# A minibinder for an Allobacillus acyl-CoA thioesterase

Target, the acyl-CoA thioesterase (possibly one domain of it): MKQISYIPNFEEWKKEFTYYIPIKVRFSETDMFGHVNNVSTFIYFEEARTSFIEEHKIFGELTGSVENVPVVSDLQCDYLKQMYFGQTIKLYCKIQQLGRSSMDIHYMATDEKDDICLTGRGRVVQINAKTGKSTPFSEEQLKIMESTKD

Starting binder: MSPLERALEVARRVARRYARENGIRFLDAEAVPEGDLVMVVVSHGDRSYALLVPADIEPEELARRFRELQEGR

The two are predicted to dock like this:
């Protein structure tokens, strides 16, 4: 297994994922050899991340307006197995670590055989939409985010 | 030059400089629009990095962020 610095134990790390979305790989997301290109993998991360946040209402309020927004600062992807046009993959994500106004999210994609195709990580910062400055997570947000680890 | 074309030019320049400074023989760099930002993707071997940055990001700031990402992770 490839050594990946943010994954000290693959077996334990893999078991921590519960939330995923299915993604059917489209032709436009592959290169001339039929392999998923690097930009598309980060868009898959975005789709899973956005779905996860919306599902748990981490930044959203049922009543409407959004005062604080998640802003991605960086992403990393490590490729273990190629993905091809026509596959349906499971793109998992989970909150790995919480800071005062930021969180690290980890990602995993598996194929139909449950083989890991890629791993990833990224940092998301809570930004006040009006000021553009980072803003601490509220107590309610922290409770929600901790509950996703169960 | 469009903001996207500028961002790609900056990303390629920063990636080549980073490769030279670190003895890396080959890096791929791409830039694509992401809302009001640009997603800059740099790939080396079995690993890719992405940063979401303003299209007018200064080359030195982009270089700093990539260095931090590769060294601090």
């Amino acid at each position: 297994m490839k050594q990946i610095s943010y994954i000290p134990n693959f077996e334990e790390w893999k078991k921590e994922f519960t939330y995923y979305i299915p993604i059917k790989v489209r032709f436009s997301e592959t290169d001339m050899f039929g392999h998923v290109n690097n930009v598309s993998t980060f868009i898959y991360f975005e789709e899973a991340r956005t779905s996860f946040i919306e599902e748990h209402k981490i930044f959203g309020e049922l009543t409407g307006s959004v005062e604080n927004v998640p802003v991605v600062s960086d992403l990393q992807c490590d490729y273990l197995k190629q993905m091809y046009f026509g596959q349906t993959i499971k793109l998992y994500c989970k909150i790995q670590q919480l800071g005062r106004s930021s969180m690290d999210i980890h990602y995993m994609a598996t194929d139909e055989k449950d083989d890991i195709c890629l791993t990833g990580r990224g940092r998301v910062v809570q930004i006040n939409a009006k000021t553009g400055k980072s803003t601490p997570f509220s107590e309610e947000q922290l409770k929600i985010m901790e509950s996703t680890k169960d | 030059m469009s903001p996207l074309e500028r961002a790609l030019e900056v990303a390629r320049r920063v990636a080549r400089r980073y490769a030279r400074e670190n003895g890396i023989r080959f890096l791929d760099a791409e830039a694509v629009p992401e809302g009001d930002l640009v997603m800059v993707v740099v790939s080396h071997g079995d690993r890719s990095y992405a940063l979401l940055v303003p299209a007018d990001i200064e080359p030195e700031e982009l270089a700093r962020r990539f260095r931090e990402l590769q060294e601090g992770r």

All structures and outcomes here come from computation, and no affinity has been measured.

## M39T/R47I

Of the starting binder and the M39T/R47I candidate, the better predicted binder is the starting one, which stays on as the incumbent, the design to beat. Met39, on the binder's second strand, rests against the target's Phe42, while the shorter threonine makes no lasting contact. On the third strand, Ile47 still touches the target's Gln76 and Asp78 but cannot replace arginine's salt bridge to Asp78. Either loss could be responsible.

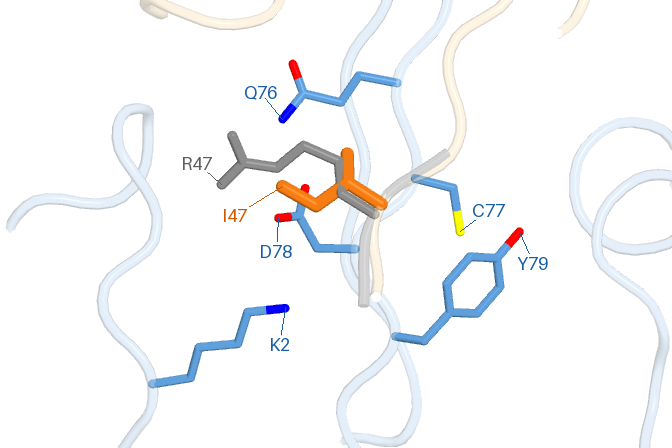
R47I near the target's Gln76 and Asp78, with the old side chain gray, the new one orange and target residues blue. Dashes in these pictures mark polar contacts in a single prediction; the description keeps to bonds found in a majority of the models.

## D46P/A50N

The binder is changed by D46P/A50N, and what follows for predicted binding is severe impairment. In the incumbent, loop residue Asp46 and third-strand Ala50 form backbone hydrogen bonds with the target's Tyr79 and Leu75, respectively. The candidate cannot be placed reliably, so any explanation is inference. Proline lacks a backbone NH, and asparagine brings a polar amide to where alanine meets the target's hydrophobic Phe42 and Leu75.

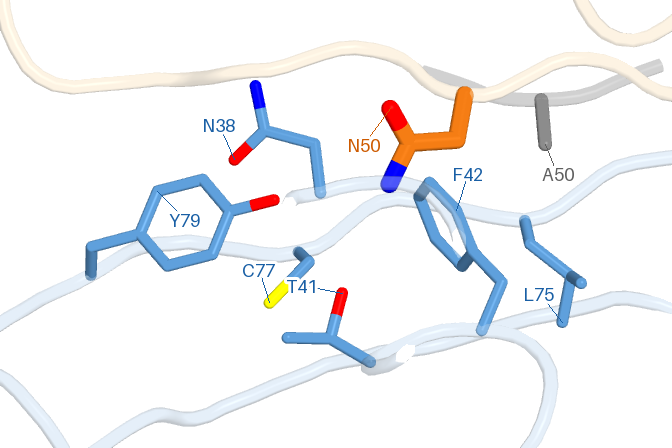
A50N, overlaid on the incumbent's pose, near the target's Phe42 and Leu75.

## A50I/L51Y

The A50I/L51Y candidate is predicted to bind much less avidly than the incumbent, and its position on the target is also uncertain. Both swaps enlarge third-strand residues: Ala50, and Leu51, which lies against the target's Asp74. Isoleucine is hydrophobic, so position 50 may be limited by space more than by polarity, though Tyr51 could also be at fault.

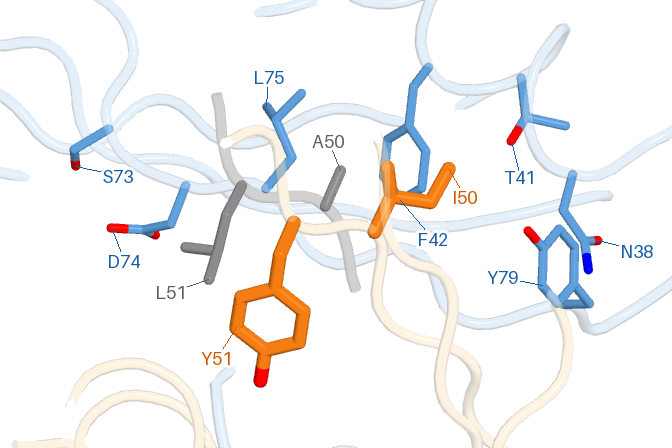
A50I/L51Y, overlaid on the incumbent's pose, near the target's Phe42, Asp74 and Leu75.

## R47K/S48K

Between the incumbent and R47K/S48K, the predictions favor the incumbent by a wide margin. Lys47 keeps the positive charge but only grazes the target's Asp78, without a salt bridge. The binder's Ser48 touches the target's Phe42 and hydrogen-bonds to Tyr79 and the Cys77 backbone. Lys48 gives up these interactions, staying against Tyr79 and bonding to the target's Asn38. Its length may disturb the pairing of binder and target strands.

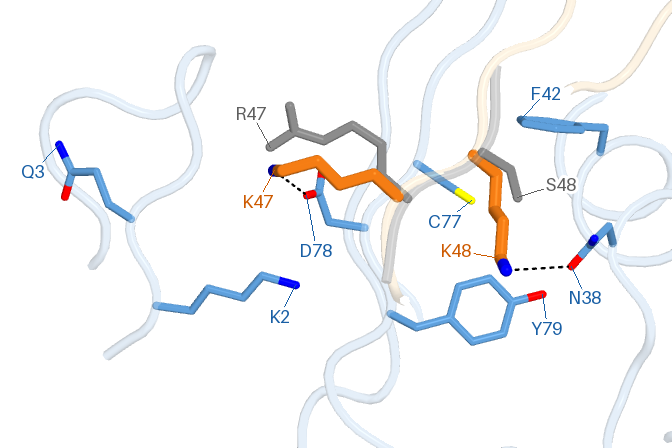
R47K/S48K with the target's Asn38, Phe42, Asp78 and Tyr79.

## S48I/R65Q

With S48I/R65Q, the computed effect on binding is impairment. Ile48 preserves the backbone bond to the target's Cys77 and touches Asn38, Phe42 and Tyr79, but loses serine's hydrogen bond to Tyr79. On the binder's second helix, Arg65 bonds to the backbone of the target's Ser73, whereas the shorter glutamine holds no steady contact. The added hydrophobic bulk apparently does not repay the lost bonds.

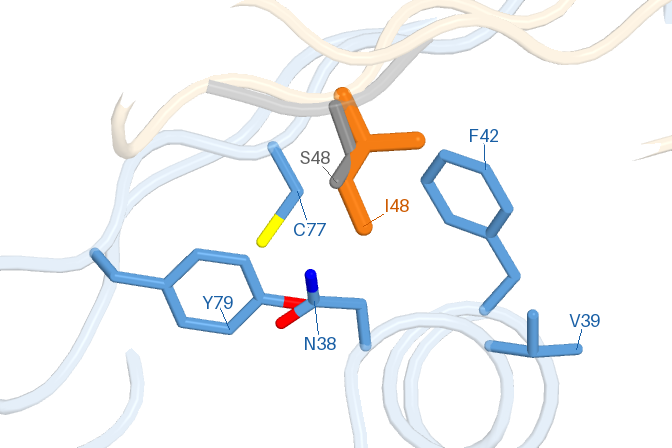
S48I among the target's Asn38, Phe42, Cys77 and Tyr79.

## A50Y/R65L

A50Y/R65L is expected to bind far more weakly than the incumbent, and no trustworthy arrangement of the complex emerges. Leucine cannot supply Arg65's hydrogen bond, and tyrosine puts a large ring where a methyl group meets the target's Phe42. Asparagine, isoleucine and tyrosine at binder position 50 all coincide with an uncertain pose. That suggests crowding, although each comes with another swap.

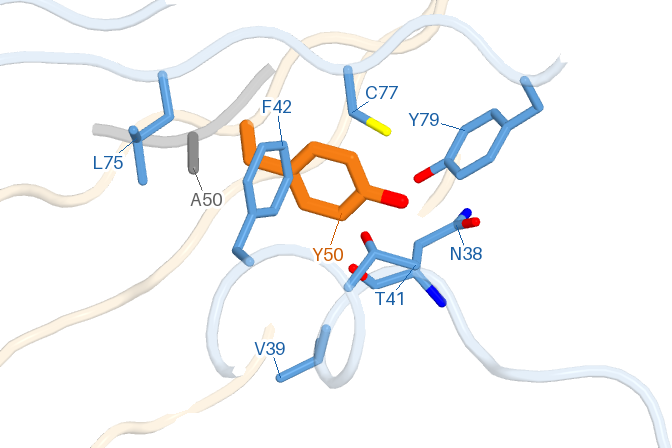
A50Y, overlaid on the incumbent's pose, near the target's Phe42 and Leu75.

## E30V/M39F

Of the incumbent and E30V/M39F, the stronger modelled binder is the incumbent. Glu30, on the binder's first strand, leans on the target's Val39, and valine loses that contact. The binder's Phe39 meets the target's Leu75 instead of Phe42. Binder residues Val32 and Val41 also lose touch with the target's Val39, so poorer coverage of this helix may explain the result.

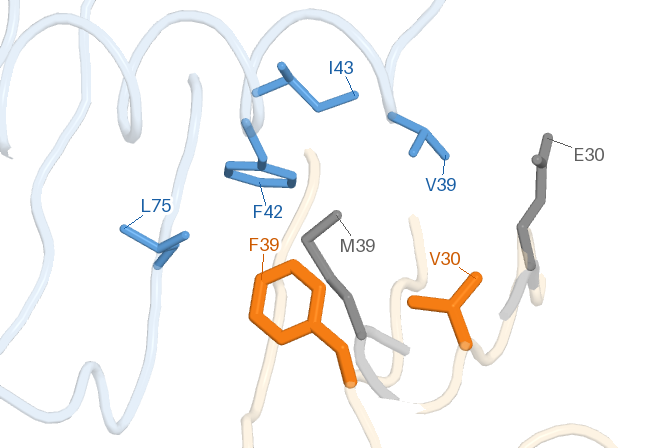
E30V/M39F near the target's Val39, Phe42 and Leu75.

## S43N/Y49F

The swaps S43N/Y49F bring a large enhancement in predicted binding, and this candidate becomes the incumbent. On the binder's second strand, Asn43 keeps serine's hydrogen bond to the target's Asn38 and also nestles against that residue, plausibly through its larger amide. On the third, Phe49 lies against the target's Gln76 as tyrosine does, minus the hydroxyl, while Arg47 loses its Gln76 contact. These modest changes do not fully explain the gain, and neither swap is tested alone.

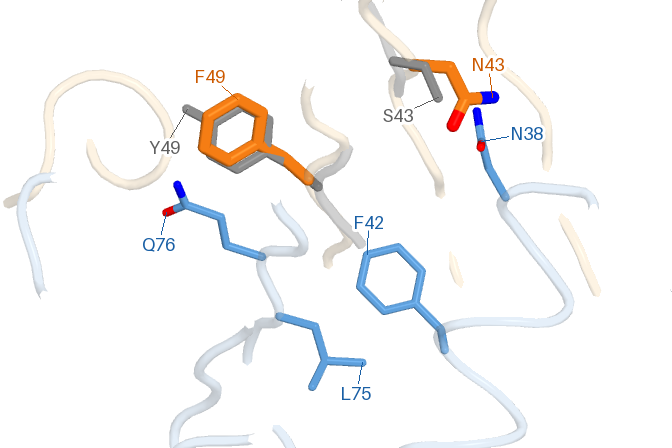
S43N/Y49F with the target's Asn38 and Gln76.

## A29V/V32I

The A29V/V32I candidate is predicted to bind less avidly than the incumbent. Both swaps are on the binder's first strand. Position 29 has no stable target contact with either side chain, and Ile32 touches the target's Val39 just as valine does. The binder's Glu30 loses its contact with Val39, but the contacts otherwise offer little explanation.

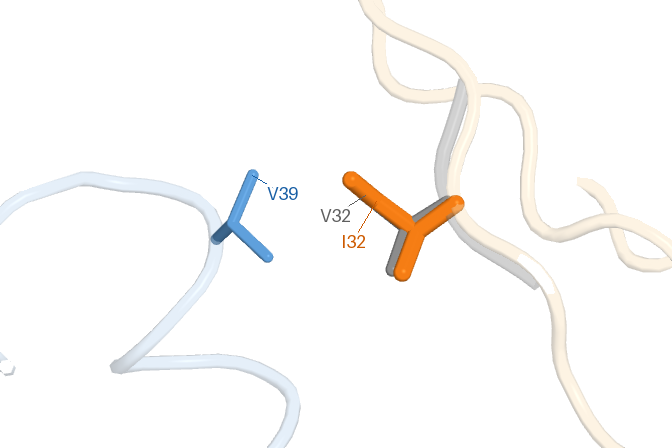
V32I beside the target's Val39.

## V32I/L52F

Between the incumbent and V32I/L52F, the better predicted binder is the candidate, which takes over with both swaps. Ile32 again keeps the contact with the target's Val39. On the binder's third strand, Leu52 rests on the target's Val72 and shares a backbone bond with Ser73. Phe52 retains both and spreads across Ser73 and Leu75, although the binder's Ala50 loses its packing against Leu75. The ring's wider coverage is a plausible source of the gain, but its effect is not isolated.

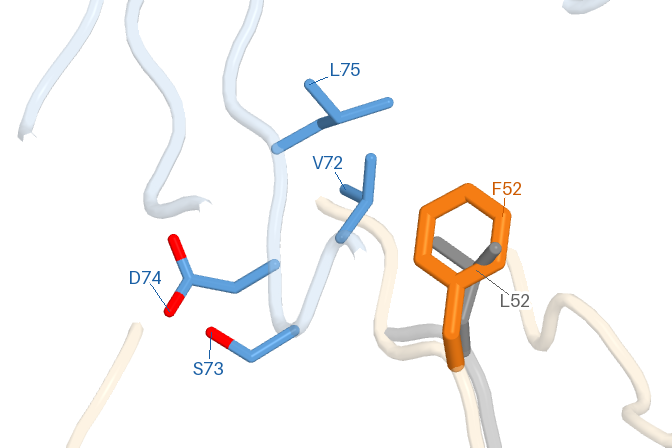
L52F along the target's Val72, Ser73 and Leu75.

## E34Q/L69N

Changing the binder by E34Q/L69N impairs predicted binding. Glu34, on the first strand, sits near the target's like-charged Glu46, and glutamine removes that pairing while only brushing the residue. On the second helix, Asn69 touches the target's Asp74 as leucine does. The contacts do not explain the decline, though losing leucine's nonpolar surface may outweigh any relief from repulsion.

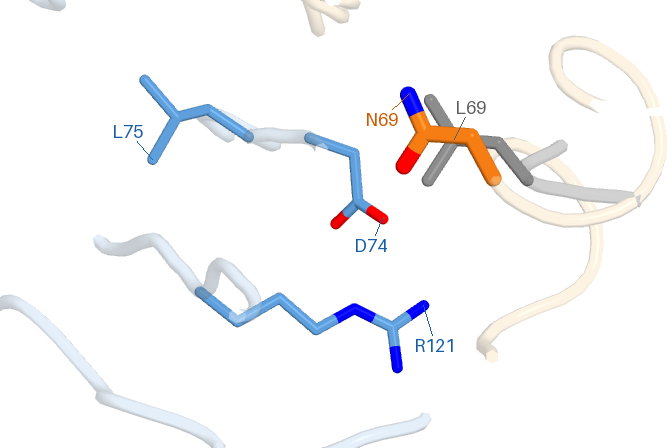
L69N near the target's Asp74 and Arg121.

## E30D/F49K

E30D/F49K is expected to bind much less tightly than the incumbent. The binder's Asp30 rests against the target's Val39, which Glu30 now only skims, and Lys49 still meets the target's Gln76. No loss of contact accounts for the drop. A flexible, charged chain may simply cover Gln76 less well than a flat ring does.

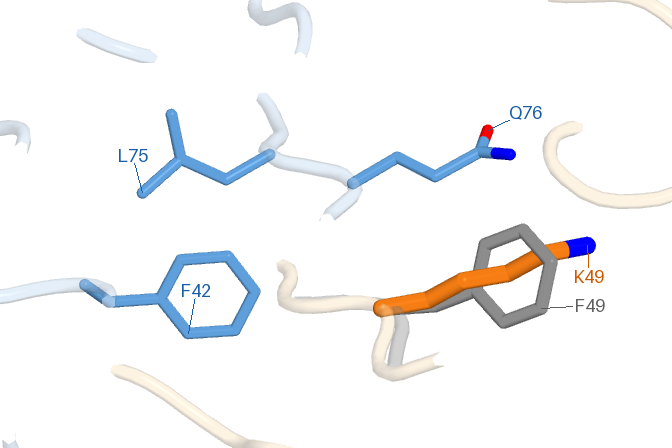
F49K near the target's Leu75 and Gln76.

## N43T/L69G

Of the incumbent and N43T/L69G, the incumbent is by far the better computed binder. Thr43 hydrogen-bonds to the target's Asn38 but, like serine, lacks asparagine's packing there. Gly69 has no side chain to lay against the target's Asp74 and may loosen the binder's helix. The backbone bond from the binder's Phe52 to the target's Ser73 also disappears. A new salt bridge from the binder's Arg73 to Asp74 seems not to compensate, and Arg73 also nears the target's like-charged Arg121.

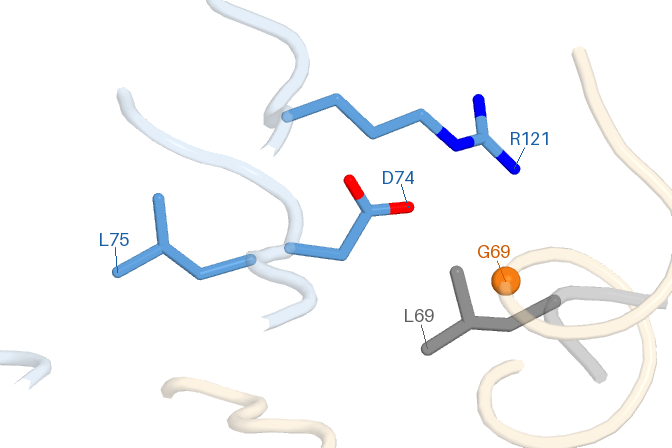
L69G near the target's Asp74 and Arg121.

## M39I/F52M

After M39I/F52M, modelled binding is weaker. The binder's Met39 has only slight contact with the target's Phe42 in this incumbent, and isoleucine has no steady contact at all. Met52 keeps the backbone bond to the target's Ser73 but loses the ring's packing across Val72, Ser73 and Leu75, probably the greater cost. The binder's Ile32 also slips off the target's Val39.

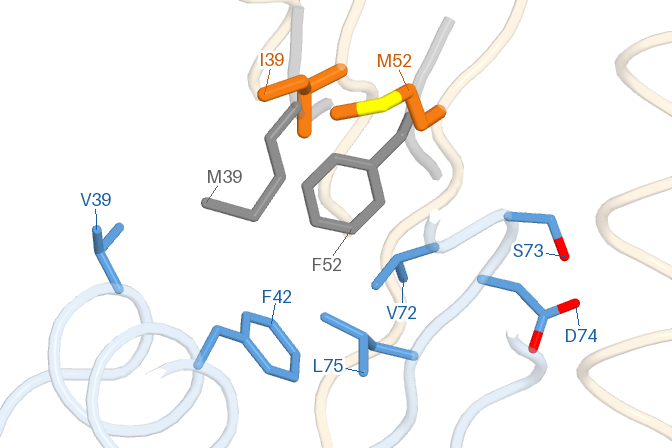
M39I/F52M near the target's Phe42, Val72, Ser73 and Leu75.

## F49Y/F52L

The F49Y/F52L candidate is predicted to bind far less avidly than the incumbent. Both swaps restore starting residues. Tyr49 still lies against the target's Gln76, while Leu52 touches only Val72 and lacks the backbone bond to Ser73. Since the binder's Asn43 and Ile32 remain, the result indicates that at least one of the two phenylalanines matters.

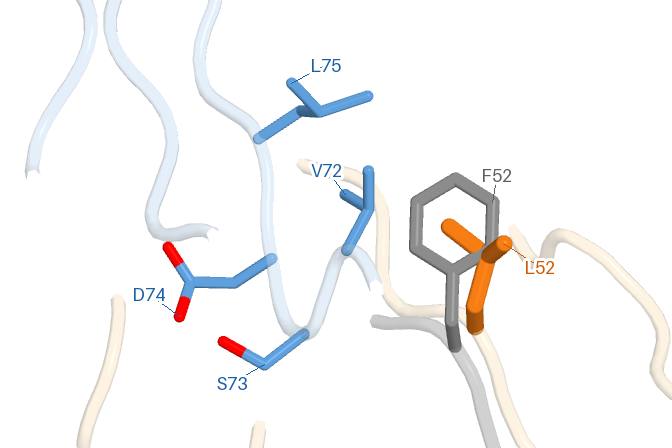
F52L along the target's Val72, Ser73 and Leu75.

## F49Y/F52P

Between the incumbent and F49Y/F52P, the predictions strongly favor the incumbent. Tyr49 again keeps the contact with the target's Gln76. Pro52 reaches only the target's Val72 and loses the backbone bond to Ser73, as might be expected of a residue that has no NH and suits strands poorly. Leucine and proline each accompany Tyr49 in these large declines, so the restored hydroxyl may share the blame.

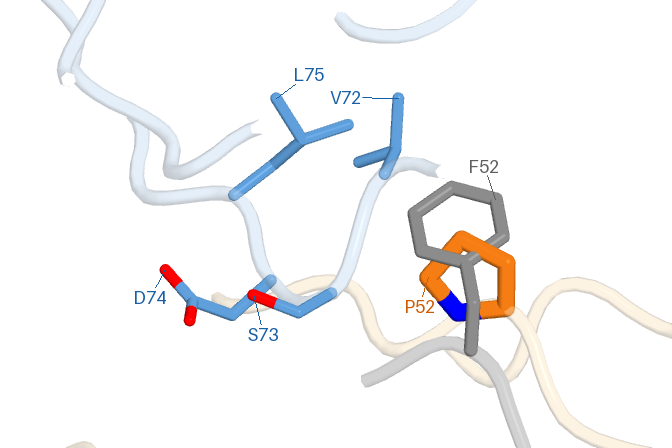
F52P along the target's Val72, Ser73 and Leu75.

## D46N/R65H

The binder is changed by D46N/R65H, and predicted binding falls sharply. In the incumbent, Asp46 lies against the target's Lys2, forming a salt bridge and a backbone hydrogen bond with it. Neutral Asn46 loses all of this and retains only the backbone bond to the target's Tyr79. His65, like Gln65, loses arginine's bond to the target's Ser73 backbone. Both charge and reach could matter here.

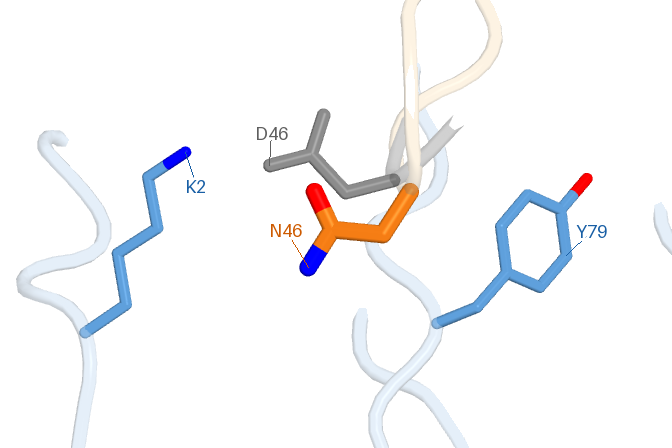
D46N with the target's Lys2 and Tyr79.

## The final design

The best design carries V32I/S43N/Y49F/L52F. It has a confidently modelled interface and is predicted to bind far better than the starting binder.

Final binder: MSPLERALEVARRVARRYARENGIRFLDAEAIPEGDLVMVVVNHGDRSFALFVPADIEPEELARRFRELQEGR

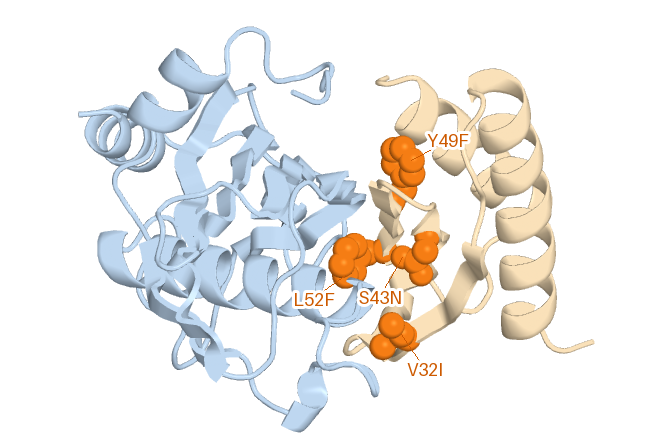
The final complex, with the target pale blue, the binder pale orange and side chains that differ from the start as orange spheres.

## What the target wants

The predictions favor a binder whose third strand pairs with the target's strand from Ser73 to Tyr79, through backbone bonds from binder positions 46, 48, 50 and 52. Along this stretch they favor an acidic Asp46 for the target's Lys2, Arg47 beside Asp78, a small hydrogen-bonding Ser48 for Tyr79, and a compact Ala50 against Phe42. Phenylalanine is preferred at 49, over the target's Gln76, and at 52, across Val72, Ser73 and Leu75.

Against the target's helix, the favored binder residues are Asn43, which both bonds to and touches Asn38, and the hydrophobic Ile32 and Val41, facing Val39 and Phe42. The binder's Met39 is also retained over every alternative tried. From the binder's own helix, the long Arg65 reaches the target's Ser73 backbone, and Leu69 joins Leu51 against Asp74.

The predictions disfavor larger side chains at binder positions 48 and 50, proline at 46 or 52, lysine at 49, loss of charge at 46 or 47, and shorter residues at 65 or 69. Because every candidate changes two residues, these preferences for single positions remain inferences.